The target was the ATP-dependent metalloprotease FtsH from Calothrix sp. PCC 6303.

Target sequence, possibly a single domain: MQRLLTIIILLTLSGCIQKPVMPRETWEYGRFVQEVKNGKVEKVSLTSDRTTAIVKVKQDPDLKEVSLIQDPNLINILSQNEVDLSILPPSDR

Starting nanobody, numbered sequentially along the chain: QVQLVESGGGLVQVGGSLRLSCVVSGSIFSGAIVGWYRQAPGKRREMVADIFADGDTIYAGSVKGRFTISRDNAKKTSYLQMNNVKPEDTGVYYCRLIGESSYWGQGTQVTVSS

Modelled complex:
Amino acid sequence: MQRLLTIIILLTLSGCIQKPVMPRETWEYGRFVQEVKNGKVEKVSLTSDRTTAIVKVKQDPDLKEVSLIQDPNLINILSQNEVDLSILPPSDR
Amino acid sequence: QVQLVESGGGLVQVGGSLRLSCVVSGSIFSGAIVGWYRQAPGKRREMVADIFADGDTIYAGSVKGRFTISRDNAKKTSYLQMNNVKPEDTGVYYCRLIGESSYWGQGTQVTVSS
Repeated sequence: MQRLLTIIILLTLSGCIQKPVMPRETWEYGRFVQEVKNGKVEKVSLTSDRTTAIVKVKQDPDLKEVSLIQDPNLINILSQNEVDLSILPPSDR
Repeated sequence: QVQLVESGGGLVQVGGSLRLSCVVSGSIFSGAIVGWYRQAPGKRREMVADIFADGDTIYAGSVKGRFTISRDNAKKTSYLQMNNVKPEDTGVYYCRLIGESSYWGQGTQVTVSS
């Protein structure tokens, strides 16, 4: 058990050529909806494929990432809570 | 191909100023979020500033009031103006383009000398 963990740690050092992506704090969808309803969310930027939201939280410098589910009420929830909604462009085009 | 190229790093004295640039090619720039991040030796990479397509900005508390992020959509460029720099600002600065996919630059070194 610990010897496998040591080997894994050493192997991660060999991956330094790839620039590490800083982990973005993620919220589950249910938490996201709750935070919207609690008035904590200022802005939501949806990816063009509608799979992901990038969330600006009031008075929090860290953007949150949310994997979306199909919820037909999402736009109404955002509108009712005065969330600024925008769509992110496709990056590969 | 999407490419982000940072420039403008170098040696700067404590209390001085430096402007970083990030030029983006091969992607739609307008509408994307642009972020600046930094990584000091022995520390995790941290967010410095974000700028949204509408010009709204977010700053880390450690740089608020000293750094200013901006963007020029016609030039597909983001700038990070660093004023009143401190030794704690030393590190490699990366820009990030946040759209449907995220892309990173190679980074530019900033070293604050006393």

All structures and binding effects reported here were predicted computationally, not measured.

## Design 1: S27H

S27H was a predicted gain for binding. In CDR1, serine had hydrogen-bonded to the backbone of target S91. Histidine bonded to the backbone of target P90 instead and rested against P89, so its ring probably helped by covering proline surface while keeping a polar contact. S27H entered the parent sequence.

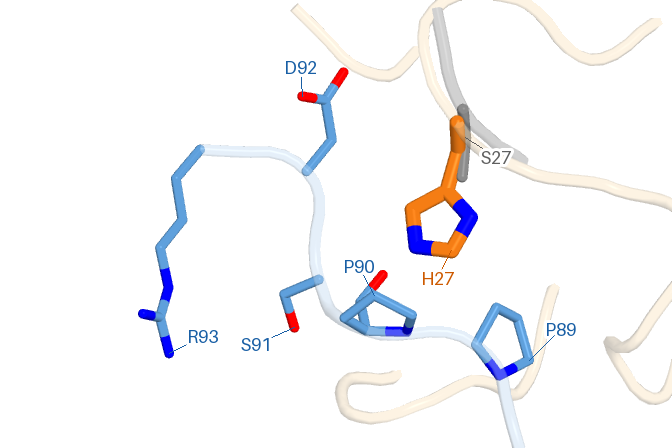
S27H beside target P89 to R93, with the old side chain gray, the new one orange and target residues blue. Throughout, dashed lines are the polar contacts of just the one model drawn; some don't hold up in repeat predictions, and the text doesn't count them.

## Design 2: A32L

A32L appeared to compromise predicted binding severely. The CDR1 alanine had touched target P89, and leucine reached L88 as well. However, binder I28 lost target P90 and binder D56 stopped packing against target K43, suggesting that the extra bulk disturbed the fit. The parent sequence was kept.

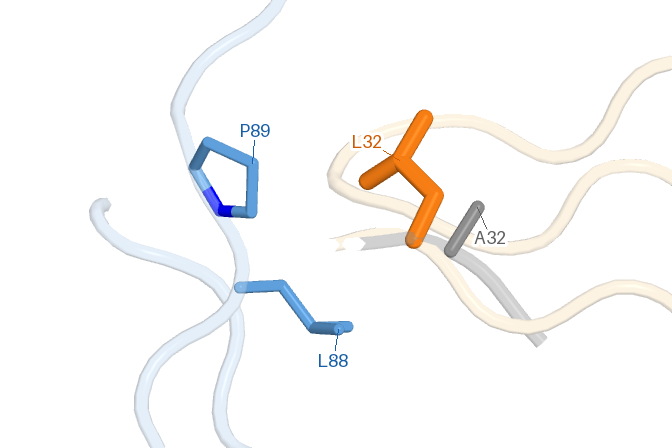
A32L with target L88 and P89.

## Design 3: I28L

The computed effect of I28L on binding was negative. Isoleucine in CDR1 had lain against target P89 and P90, whereas leucine kept P89 but traded P90 for D92. Exchanging a proline for a charged neighbor probably suited a purely hydrophobic side chain poorly. The mutation was dropped.

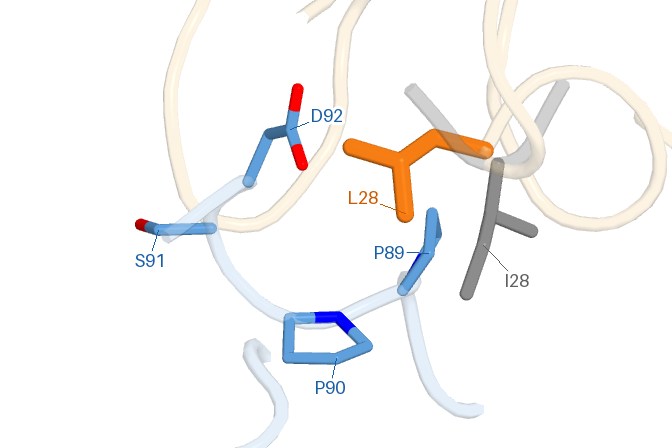
I28L with target P89, P90, S91 and D92.

## Design 4: G26H+S101H

Variant G26H+S101H was predicted to lower affinity. CDR1 G26 had grazed target D92, and histidine there found no stable partner. In CDR3, S101 had hydrogen-bonded to target S91, while H101 made a backbone hydrogen bond and packed against it. Binder E100 lost its own bond to S91, and binder I28 lost target P90. Neither mutation could be blamed individually, and neither was kept.

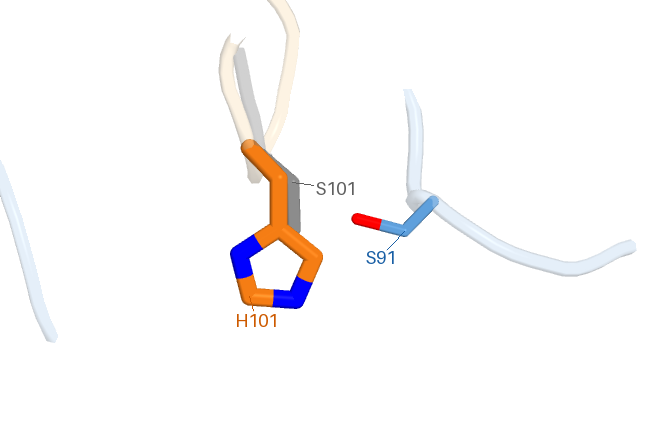
S101H with target S91.

## Design 5: A32M+T57Q

A32M+T57Q was a large predicted loss for binding. Methionine touched target P89 just as alanine had, and CDR2 position 57 stayed at the fringe of target K56. The contacts lost with A32L, binder I28 with target P90 and binder D56 packing with target K43, disappeared again. This pointed to crowding at position 32, although T57Q was not tested alone. Both were discarded.

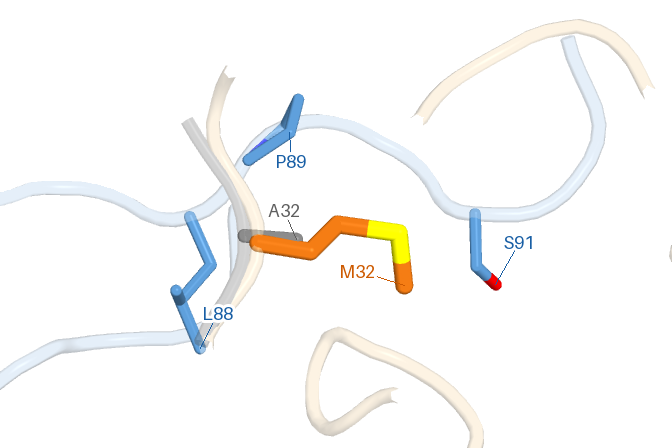
A32M with target L88, P89 and S91.

## Design 6: D56G+G99Y

D56G+G99Y appeared to weaken modelled binding sharply. CDR2 D56 had formed salt bridges with target K43 and K56, despite lying near the acidic E42. CDR3 G99 had sat at the edge of target T47, L88 and P89. The variant could not be placed reliably on the target, so its contacts were unknown. Lost charge pairing, tyrosine bulk or both could have been responsible. The parent sequence stood.

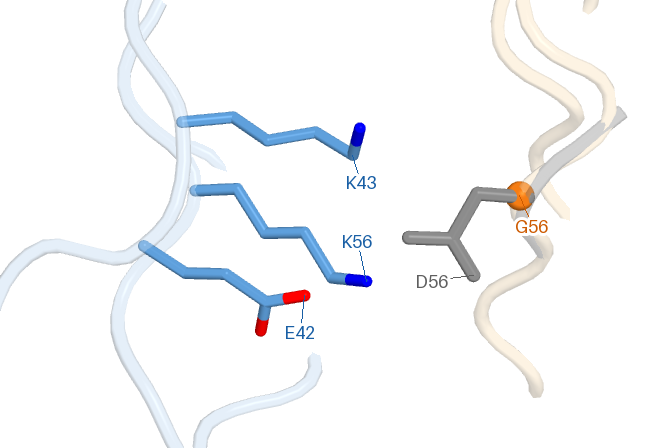
D56G overlaid on the parent pose, with target E42, K43 and K56.

## Design 7: I58M

The predicted effect of I58M on binding was unfavorable. In CDR2, both side chains lay against target K56, P61 and L63. Elsewhere, binder R45 lost target P20 and binder E100 lost its hydrogen bond to target S91. The local contacts did not explain the result, though flexible methionine may have fitted less firmly than branched isoleucine. I58 was retained.

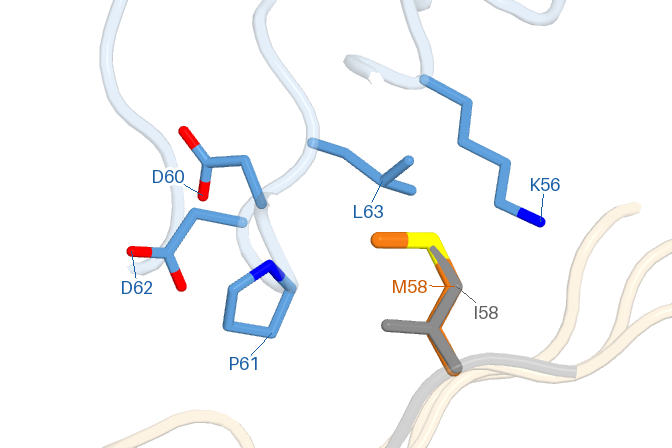
I58M with target K56 and D60 to L63.

## Design 8: I33Y

Variant I33Y was modelled as strongly affinity-lowering. The CDR1 isoleucine had nestled against target I54 and L88, a hydrophobic patch well suited to an aliphatic side chain. With tyrosine, the nanobody took a different pose in which residue 33 met target I75 and I87. The ring was probably too large for the original site, and it was not kept.

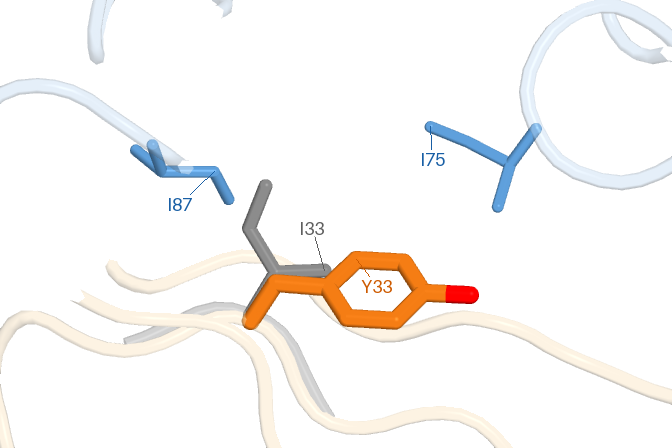
I33Y with target I75 and I87, the parent binder overlaid on the variant's pose.

## Design 9: R96E

R96E was a large predicted gain for binding. At the base of CDR3, arginine had placed a positive charge near target R24. Glutamate formed a salt bridge with that residue instead. Turning repulsion into attraction was the likely reason, since no other contact change stood out. R96E joined S27H in the parent sequence.

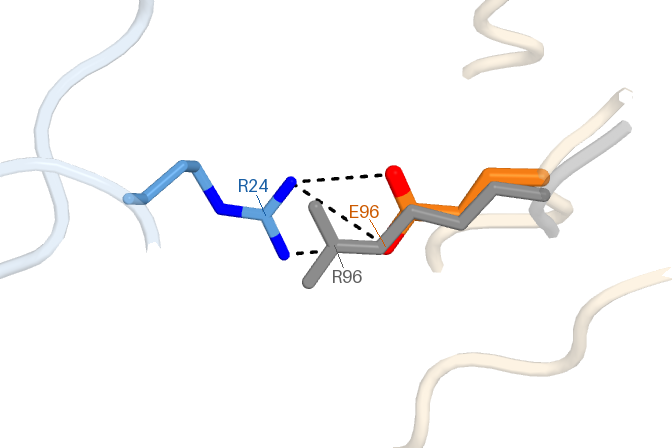
R96E with target R24.

## Design 10: I58M

On the updated parent sequence, I58M again appeared to compromise predicted binding. Isoleucine now touched target K56 and P61, and methionine added D62 and L63. Meanwhile, binder R45 and Y94 lost target P20, and binder S102 lost a hydrogen bond to target R24. The wider local reach may have come at the expense of the fit elsewhere. The mutation was dropped.

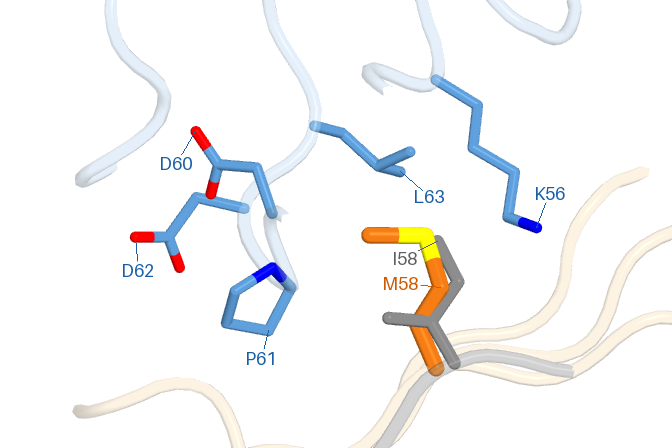
I58M in the R96E background, with target K56 and D60 to L63.

## Design 11: Y59F

The computed effect of Y59F on binding was neutral. This CDR2 residue only skirted target P61, with or without its hydroxyl, which therefore seemed to contribute little to the interface. The parent sequence was unchanged.

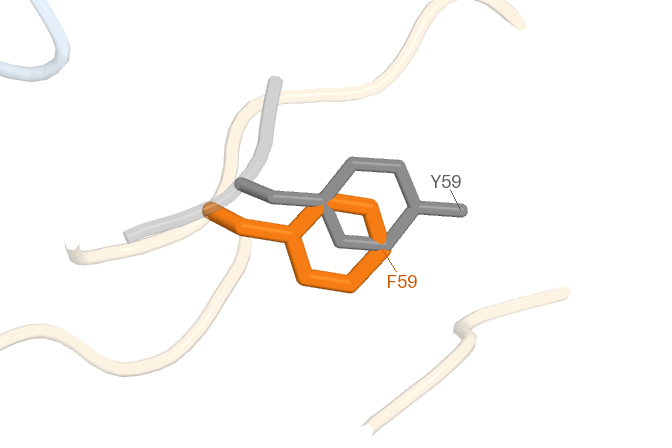
Y59F, with no target residue near enough to draw.

## Design 12: G26H+G99A

Variant G26H+G99A was predicted to roughly preserve affinity. Both glycines had made only marginal contact. This time H26 lay against target D92 and hydrogen-bonded to it, while the A99 methyl met target P89. The new contacts brought no clear net benefit, and opposing effects of the two mutations could not be excluded. The pair was not adopted.

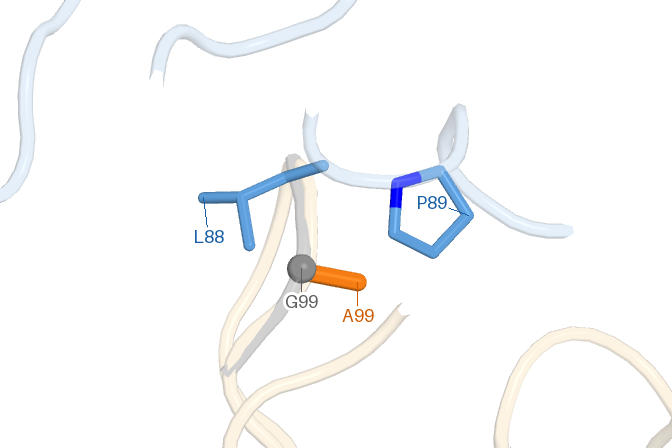
G99A with target L88 and P89.

## Design 13: I28Y+G99A

I28Y+G99A was a predicted gain for binding. Isoleucine had covered target P89 and P90, and tyrosine extended that coverage to S91 and D92. A99 again met target P89. Binder Y37 gained a hydrogen bond to target R24, although some contacts with target P20, M22 and D92 were lost elsewhere.

An aromatic ring with a polar tip plausibly suited this run of prolines and polar residues. Design 12 hinted that tyrosine mattered more than alanine, but neither was isolated. Both entered the parent sequence.

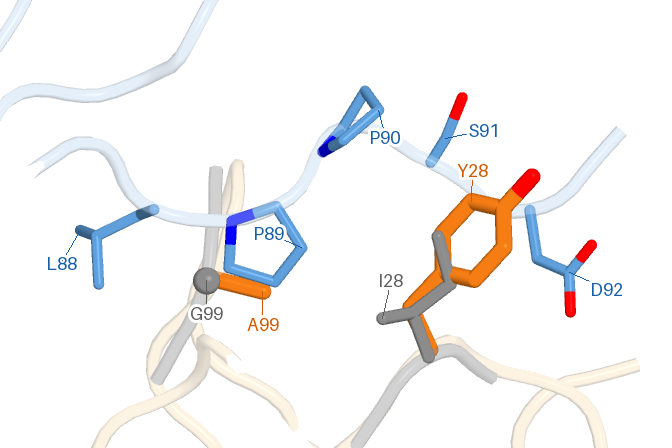
I28Y+G99A with target L88 to D92.

## Design 14: G26Q

G26Q appeared to reduce modelled binding greatly. Glutamine turned a glancing contact with target D92 into a hydrogen bond, and framework contacts with target P20 and M22 were gained. However, binder Y28 lost target P90 and binder I33 lost target I54. These hydrophobic contacts were probably worth more than those gained, so G26 stayed.

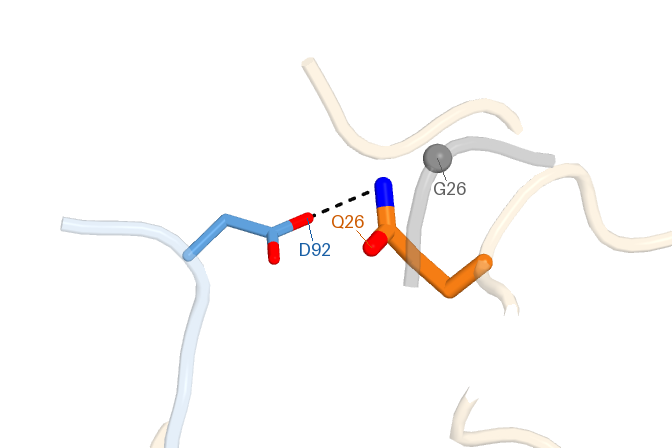
G26Q with target D92.

## Design 15: A99Y

The predicted effect of A99Y on binding was strongly negative. Tyrosine touched target P89, as alanine had, but CDR1 contacts rearranged. Binder A32 lost P89, and binder Y28 ceded target S91 and D92 to binder H27. The large ring seemed to crowd the neighboring loop, which may also have contributed in design 6. A99 was kept.

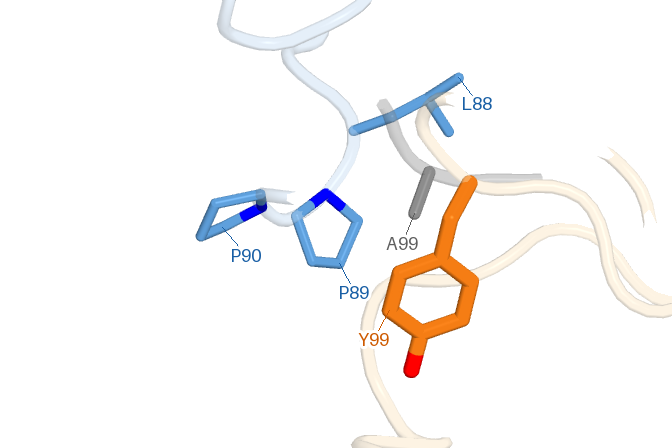
A99Y with target L88, P89 and P90.

## Design 16: Y28I+I58N

Variant Y28I+I58N was computed to lower affinity. The restored isoleucine reached target P89 and S91 but lost tyrosine's contacts with P90 and D92. Asparagine kept target K56 and P61, though it offered them a more polar surface. Binder E100 also came near the like-charged target D49. Either mutation could have caused the decline, and neither was carried forward.

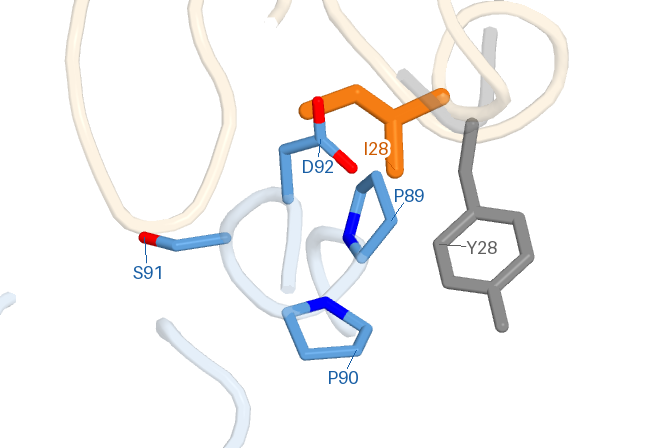
Y28I with target P89, P90, S91 and D92.

## Design 17: H27G+D56T

H27G+D56T was a predicted loss for binding. H27 now only brushed target P90, S91 and D92, and glycine remained near D92 alone. Threonine still lay against target K43 and removed the repulsion with E42, but gave up the salt bridges to K43 and K56. Binder Y28 also lost target S91 and D92. Lost charge pairing and a looser CDR1 were both plausible causes. The parent sequence was kept.

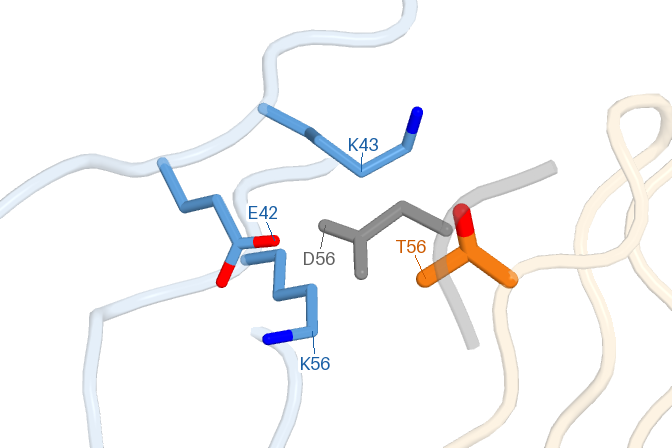
D56T with target E42, K43 and K56.

## Final sequence and interface preferences

The best design was design 13, carrying S27H+I28Y+R96E+G99A. Its interface was modelled with confidence, and its predicted binding was far better than that of the starting nanobody.

Final sequence: QVQLVESGGGLVQVGGSLRLSCVVSGHYFSGAIVGWYRQAPGKRREMVADIFADGDTIYAGSVKGRFTISRDNAKKTSYLQMNNVKPEDTGVYYCELIAESSYWGQGTQVTVSS

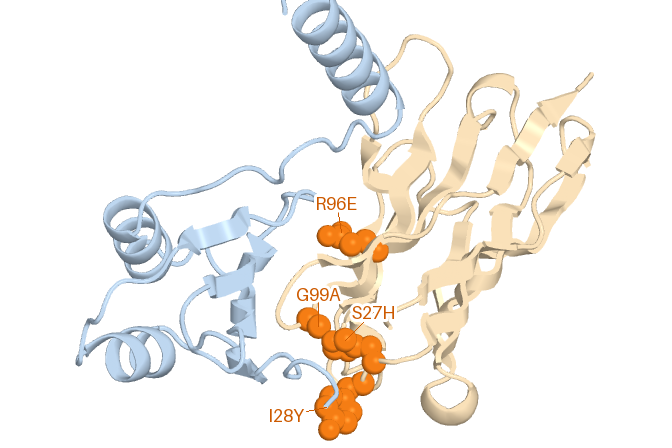
The final complex, with the target pale blue, the binder pale orange and the mutated side chains as orange spheres.

The predictions favored charge complementarity, most clearly glutamate at binder position 96 opposite target R24, which binder Y37 and S102 also hydrogen-bonded. Binder D54 paired with target K43, and binder D56 with target K43 and K56. Both designs that removed D56 fared worse, though each carried a second mutation.

Along target P89 to D92, the models favored tyrosine at binder position 28 and histidine at 27, although histidine's direct contacts had faded by the end. Small residues suited binder positions 32 and 99 beside target P89, where binder E100 added a backbone hydrogen bond. Isoleucine was preferred at binder position 33, against target I54 and L88, and at 58, against target K56 and P61.

The predictions argued against a positive charge facing target R24, bulky side chains at binder positions 32, 33 and 99, and methionine at 58. Replacing binder G26 to reach target D92 never produced a predicted gain, and added contacts were generally unhelpful when they disturbed existing packing around the target's prolines.